# Tuning a minibinder against chloramphenicol phosphotransferase

The target was chloramphenicol phosphotransferase from Alphaproteobacteria.

Target sequence: MSAKVITVNGTSSVGKSSTIKALQSITSDPFMHVKFDAFLEMLPTSMFGHPDGIDFETVQIDGKPSVTIEMGKNMLNALRGMRSAVAALASEGNNQIVDDVMLGATNQQHYRKVMSDAEIQFVGLFAPLEILEQREKSRGDRQIGLARWQYDRVHAGVDYDLEIDTSAFSPNECARKIAEYFGLG

Starting minibinder: NKRKEDNVLHFVLMIVGRRDGSEESYERLRQLLRDHGLSEDELRDIKRAVEEAHEQARRDGHEENAAIFKRALEILQERIEEVRRENQ

A model of the two together, with the target as the first chain:
Amino acid sequence: MSAKVITVNGTSSVGKSSTIKALQSITSDPFMHVKFDAFLEMLPTSMFGHPDGIDFETVQIDGKPSVTIEMGKNMLNALRGMRSAVAALASEGNNQIVDDVMLGATNQQHYRKVMSDAEIQFVGLFAPLEILEQREKSRGDRQIGLARWQYDRVHAGVDYDLEIDTSAFSPNECARKIAEYFGLG
Amino acid sequence: NKRKEDNVLHFVLMIVGRRDGSEESYERLRQLLRDHGLSEDELRDIKRAVEEAHEQARRDGHEENAAIFKRALEILQERIEEVRRENQ
């Protein structure tokens, strides 16, 4: 009947992409991977480092790097557009796993508003900050400090249907937990 | 400055994280460098940061990441040379 929409929220380096790839491989029906980063990349390059776009700055917090993210009107409009697009895709029968870096309860409230006639599920992925920072250092595909800034922000006030500790479970194990909990495969 | 460096580094790392070494991605990087109006000194600082990331990727055996960083370094060097010519 209605499409299944699973959001996966967590900091940079928590294992969202690897968990989602594993989940897509085990669901009985196909799920689209809808990504925060894809919408960020739709903006013209002039919006990177721009007050109306998205702006990154490394600061030091307690002697450790923390990368702030400042979002202006065009970035915020793109992200509201993403959440509305999820609703539109769901209305056409598209199952989705939404790969998000929410900045607190306001983003969740917007999902619930646009999905008011449909079901959306919220999965939180967690790991200790020390583990996240070690992953940043060892993988080298993320700016150092992203997780530190996000750690106290992405989960703030969010109500999850399922929470998973990615320091305790492999991506395949995380994917199986999600699939079993929501009956996806 | 550090803010300009952070935004360029973040953009390069987005290409690396997607493992998307397409010419479209590199052309977007070239456009980003033009959009920011970076001085030769700022470009050299950014290049140093990307060199460190490239060396780390090589030490860690991340071959695909290293290849993308190498292309980003070439693009940064091209821009440095362009800016030098513009200032002569």

Every structure and outcome here came from computational prediction, and none was measured in an experiment.

## The surface around the target's F48

Trial 1 replaced G with A at position 17, L with F at 32 and H with L at 36. In the model, the binder appeared no better or worse at binding. On its second helix, F32 lay against the target's T45 and F48 just as leucine had, while L36 gave up a hydrogen bond to F48's backbone. A17, like glycine, only grazed the target. The starting sequence remained the working design.

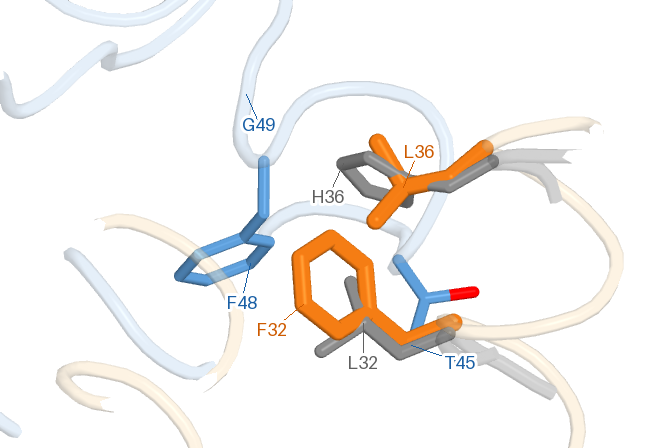
L to F at 32 and H to L at 36 near the target's T45, F48 and G49, with old side chains gray, new ones orange and target residues blue. Throughout, dashed lines are the polar contacts of just the one model drawn; the text goes by what most predictions agree on, which may be fewer bonds.

Trial 2 replaced F with M at position 11, L with H at 13 and H with L at 36. These replacements were predicted to make the binder bind better. On the first helix, M11 kept contact with the target's F48 but left T45, and H13 kept R142 and Q143 but left D141. L36 again lost the backbone bond, while the binder's Q31 reached T45 and its N65 bonded to R139's backbone. Flexible methionine may fit well beside an aromatic ring, and histidine may suit a polar loop, but neither was tested alone. This became the working design.

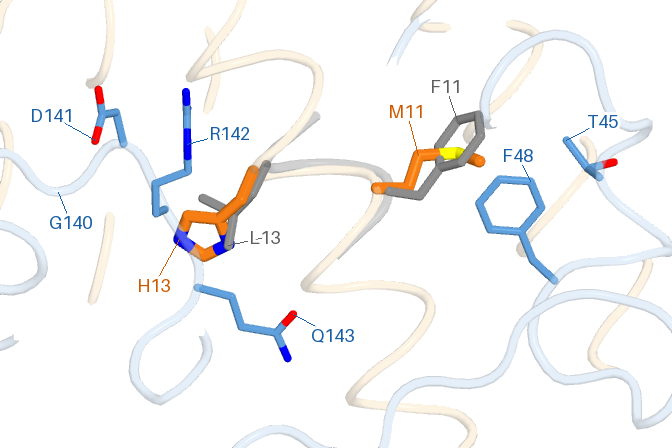
F to M at 11 and L to H at 13, with the target's T45, F48, R142 and Q143.

## The target's strand and its E41 patch

Trial 3 replaced R with V at position 3, M with I at 14 and R with H at 28. The computed verdict was a large loss, with no reliable placement on the target. The binder's R3 had formed salt bridges with the target's D55 and E57, and M14 had rested on L40 and E41. R28, on the second helix, had hydrogen-bonded to the backbone of E41 and L43. Shorter side chains probably could not span those gaps.

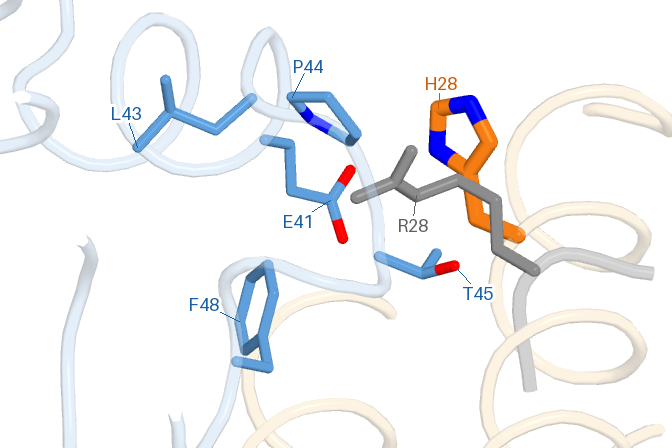
R to H at 28, beside the target's E41, L43 and T45.

Trial 4 replaced H with T at position 10, G with Y at 17 and R with L at 28. The variant's predicted engagement faded sharply. T10 still met the target's F56 and Q143 but fell short of L146, and Y17 added contact with D141 and R142. L28 still touched T45, but a hydrocarbon side chain cannot donate arginine's hydrogen bonds, a plausible cause of the drop.

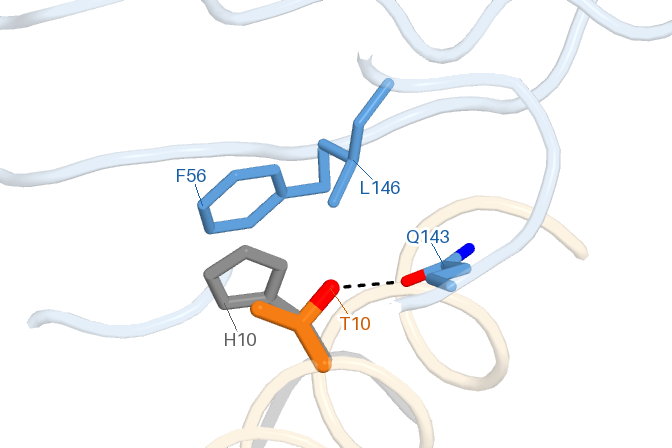
H to T at 10, with the target's F56, Q143 and L146.

Trial 5 replaced D with Y at position 6, R with K at 28 and D with W at 60. Predicted affinity trailed far behind the working design's, and the model could not settle on a complex. The binder's D6 had hydrogen-bonded to both the side chain and backbone of the target's T58, a close fit that tyrosine seems too large to copy. K28 kept the charge but lacked arginine's forked tip. D60, on the third helix, had only brushed the target.

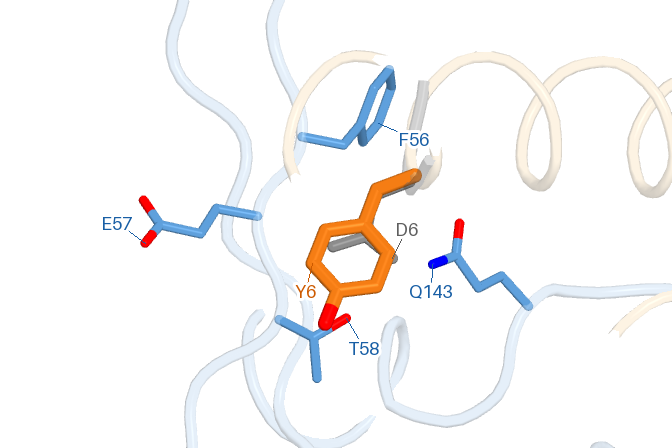
D to Y at 6, near the target's F56, E57, T58 and Q143.

Trial 6 replaced G with L at position 17, R with Y at 28 and D with E at 35. Compared with the working design, the binder showed a large loss of predicted affinity. L17 touched the target's R142, and E35 preserved aspartate's hydrogen bonds to T45 and S46. Y28 lay against T45 without bonding to E41 or L43, and the binder's D6 and H10 lost bonds to Q143. Extra bulk apparently did not make up for the missing polar contacts.

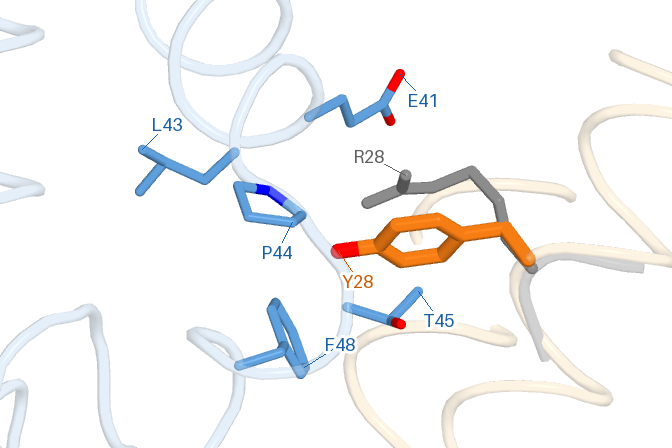
R to Y at 28, beside the target's E41, L43 and T45.

## The target's G49 loop and the stretch from K137 to Q143

Trial 7 replaced N with Y at position 7 and H with E at 62. In the model, this appeared to leave the binder much worse at binding, with no trustworthy bound arrangement. N7's small amide had bonded to the target's D55 and the backbones of G49 and F56, a network that a large ring would probably disrupt. H62, in a binder loop, had bonded to the backbone of the target's S138.

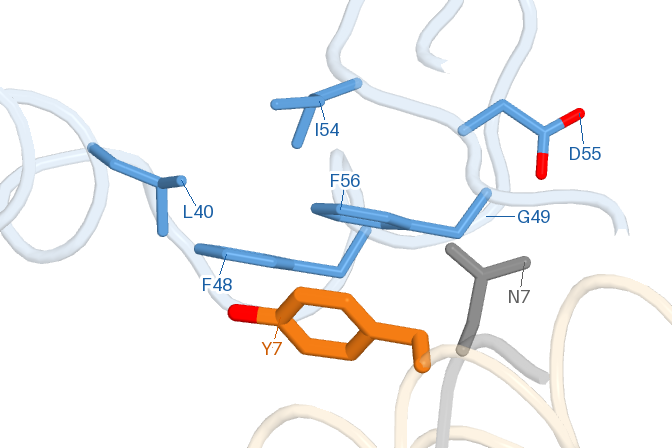
N to Y at 7, among the target's G49, D55 and F56.

Trial 8 replaced H with Y at position 13, H with D at 62 and E with R at 86. The binder was expected to bind about as well as before, and the working design stayed. Y13 kept the target's R142 and Q143 and added D141, while position 86 made no lasting contact with either side chain. D62 lost the bond to S138, and the binder's N65 lost its bond to R139, though its Q56 gained one to K137. Since an acid was tolerated at 62 here, position 7 looked the likelier cause of the previous trial's loss.

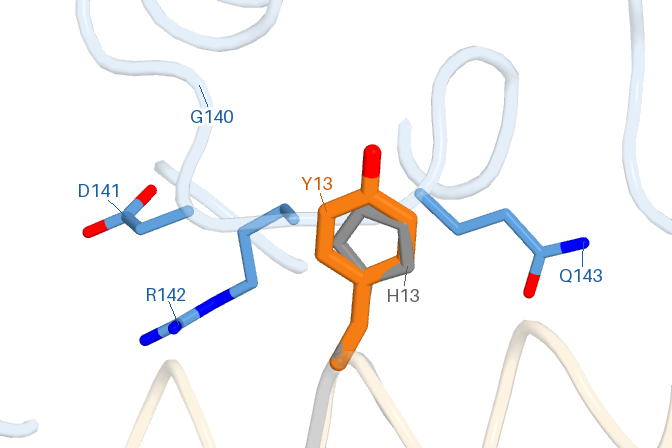
H to Y at 13, against the target's D141, R142 and Q143.

## The target's helical residues E41, T45 and S46

Trial 9 replaced L with M at position 32 and D with N at 35. The computed verdict was a loss. M32 touched the target's F48 where leucine had touched T45. D35 had hydrogen-bonded to T45 and the backbone of S46, but N35 scarcely reached either. A charged carboxylate is a stronger hydrogen-bond acceptor than an amide, which may explain why glutamate had preserved these bonds and asparagine did not.

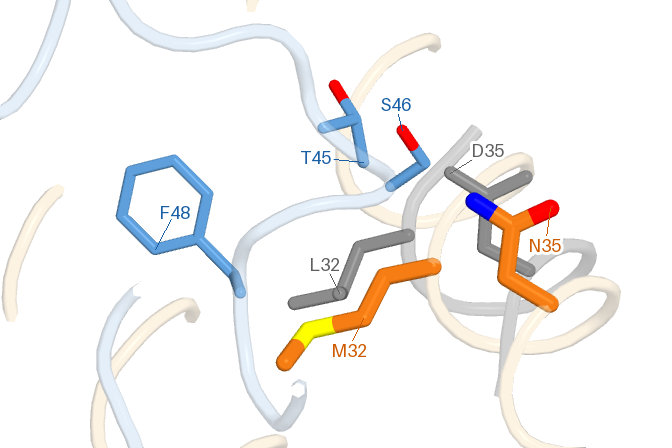
L to M at 32 and D to N at 35, with the target's T45, S46 and F48.

Trial 10 replaced R with Y at position 18, Q with N at 31 and L with Y at 32. Modelled engagement fell steeply, leaving the binder's placement uncertain. R18, on the first helix, had formed a salt bridge with the target's E41, which neutral tyrosine cannot do. Q31 and L32 had both rested on T45, so a shorter amide and a bulkier ring may also have spoiled that fit.

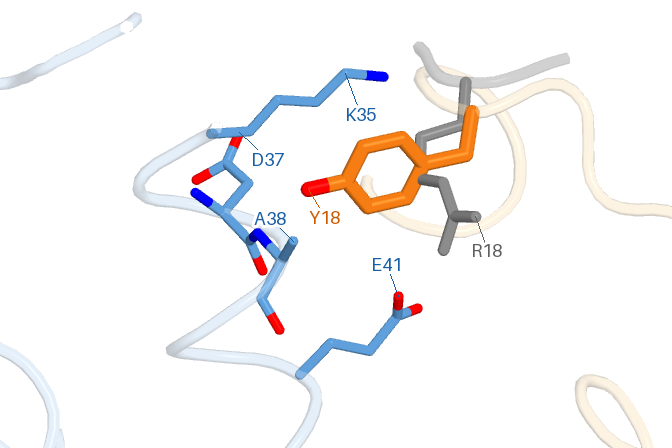
R to Y at 18, near the target's D37 and E41.

Trial 11 replaced R with K at position 18 and A with L at 53. Predicted affinity exceeded the working design's. K18 kept the salt bridge with the target's E41 but no longer pressed against it, while the binder's R28 moved into closer contact with E41 and its N7 with G49. Slimmer lysine may have left R28 more room. Position 53, on the third helix, had no stable target contact before or after, so any contribution was probably indirect. Both replacements entered the working design.

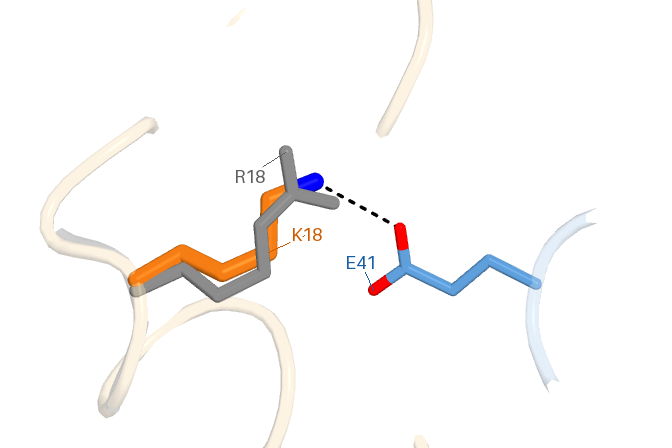
R to K at 18, facing the target's E41.

## The target's acidic residues and exposed backbone

Trial 12 replaced R with Q at position 3, R with K at 19 and R with T at 28. Against the updated working design, predicted affinity dropped heavily, and no dependable complex emerged. Q3 lacked the charge that had paired with the target's D55 and E57, and T28 was probably too short to reach the backbone of E41 and L43. K19, in a binder loop, could in principle have kept arginine's salt bridge with D141.

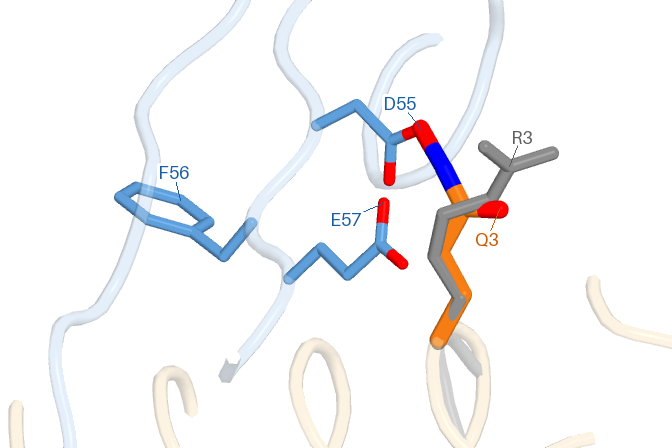
R to Q at 3, by the target's D55, F56 and E57.

Trial 13 replaced G with W at position 17 and R with S at 28. The model suggested a far poorer binder and could not place it with confidence. Tryptophan may have crowded the target's D141 and R142, which glycine had only skimmed. Serine offered neither arginine's reach toward E41 and L43 nor its bulk against T45.

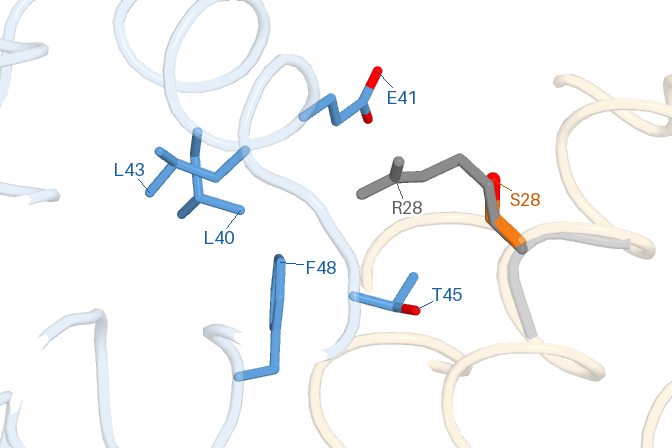
R to S at 28, with the variant overlaid on the earlier design's pose, near the target's E41, L43 and T45.

Trial 14 replaced D with N at position 6, V with A at 16 and R with E at 28. These were predicted to make binding much weaker, with no credible docked structure. N6 removed the charge from the group bonded to the target's T58, and A16 trimmed a side chain that had leaned on D141. E28 put a negative charge where arginine had met the acidic E41, probably an unfavorable pairing.

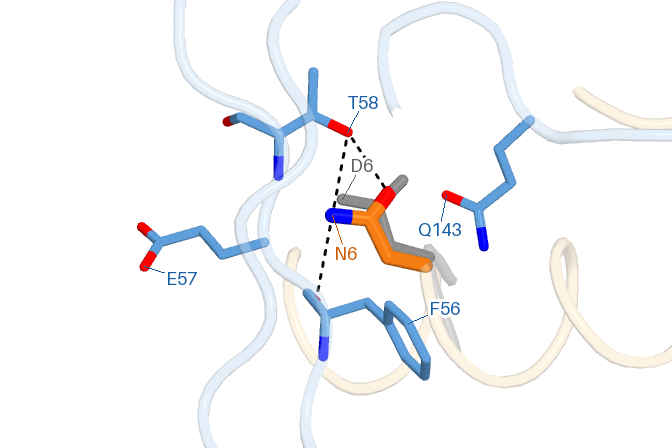
D to N at 6, near the target's E57, T58 and Q143.

Trial 15 replaced R with Q at position 28, N with F at 65 and F with V at 69. The computed verdict was a large loss, and the binding position was unresolved. Besides shortening and neutralizing residue 28, the variant altered the binder's fourth helix, where N65 had bonded to the backbone of the target's R139 and F69 had lightly touched G140. Phenylalanine's side chain cannot supply that bond.

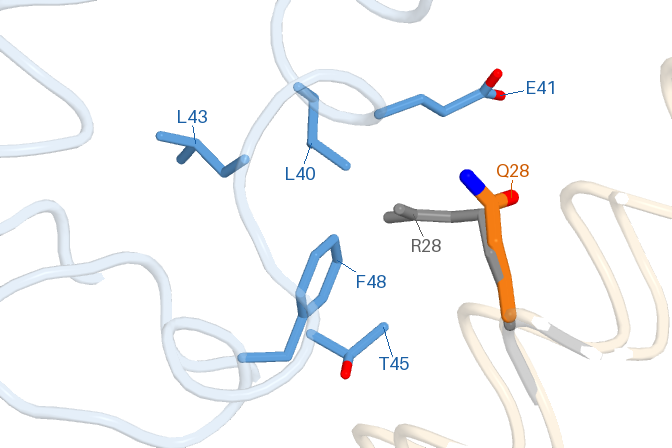
R to Q at 28, with the target's E41, L43 and T45.

Trial 16 replaced K with Y at position 2 and R with Q at 28. Predicted engagement weakened, though less severely than in the previous trial. Y2 lost only a glancing contact with the target's T58, whereas Q28 lost the backbone bonds and hardly met E41 or T45. That made position 28 the likelier cause, and suggested that the fourth-helix replacements had deepened the previous loss.

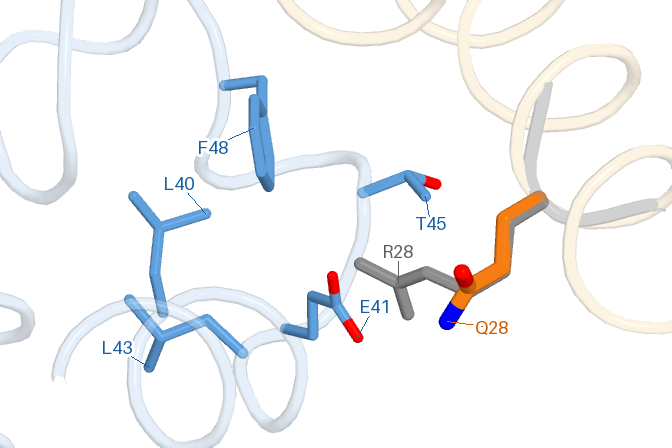
R to Q at 28, beside the target's L40, E41, L43 and T45.

Trial 17 replaced Q with M at position 31 and F with L at 69. Expected affinity trailed the working design's. M31 rested on the target's T45 as glutamine had, and L69 lost only a faint touch on G140. These small shifts did not explain the loss.

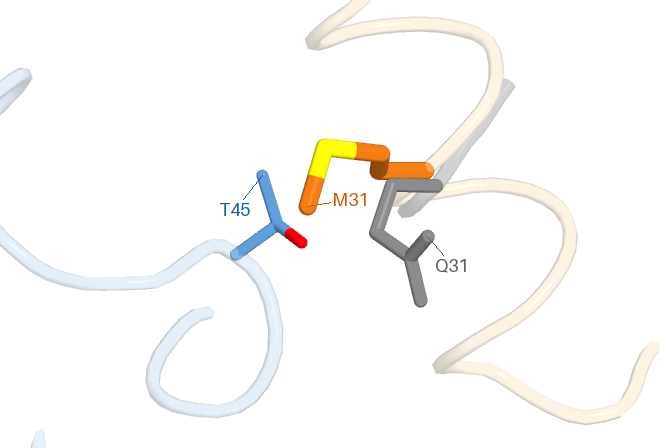
Q to M at 31, against the target's T45.

## The whole interface

The best design came from trial 11 and was predicted to bind far better than the start, with a confidently modelled interface. It carried F to M at 11, L to H at 13, R to K at 18, H to L at 36 and A to L at 53.

Final minibinder: NKRKEDNVLHMVHMIVGKRDGSEESYERLRQLLRDLGLSEDELRDIKRAVEELHEQARRDGHEENAAIFKRALEILQERIEEVRRENQ

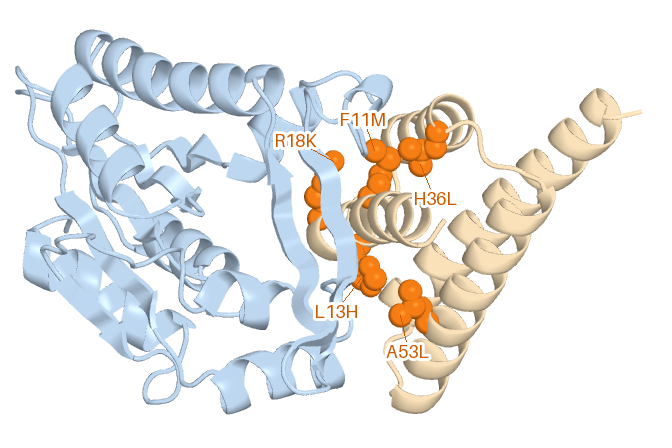
The final complex, with the target pale blue, the binder pale orange and side chains that differ from the start shown as orange spheres.

The predictions favored a binder that met this target's acids and exposed backbone with well-fitted polar side chains. Arginine at binder position 28, bonded to the backbone of E41 and L43, was the most consistent preference. Every variant lacking it fared worse, although each also carried other replacements.

The favored designs also kept positive charges at binder positions 3, 18 and 19, facing the target's D55 and E57, E41, and D141 respectively. They used small polar residues, D6 and N7, along the target's strand, H10 against F56 and Q143, and a carboxylate at 35 for T45 and S46. The binder's M11, M14 and L32 gave nonpolar cover around the target's L40, T45 and F48, while position 13 accepted either histidine or tyrosine.

As far as these combined replacements could show, the predictions argued against large rings at binder positions 6 and 7, bulk at 17, neutralizing positions 3, 6, 18 or 35, and above all giving up the arginine at 28.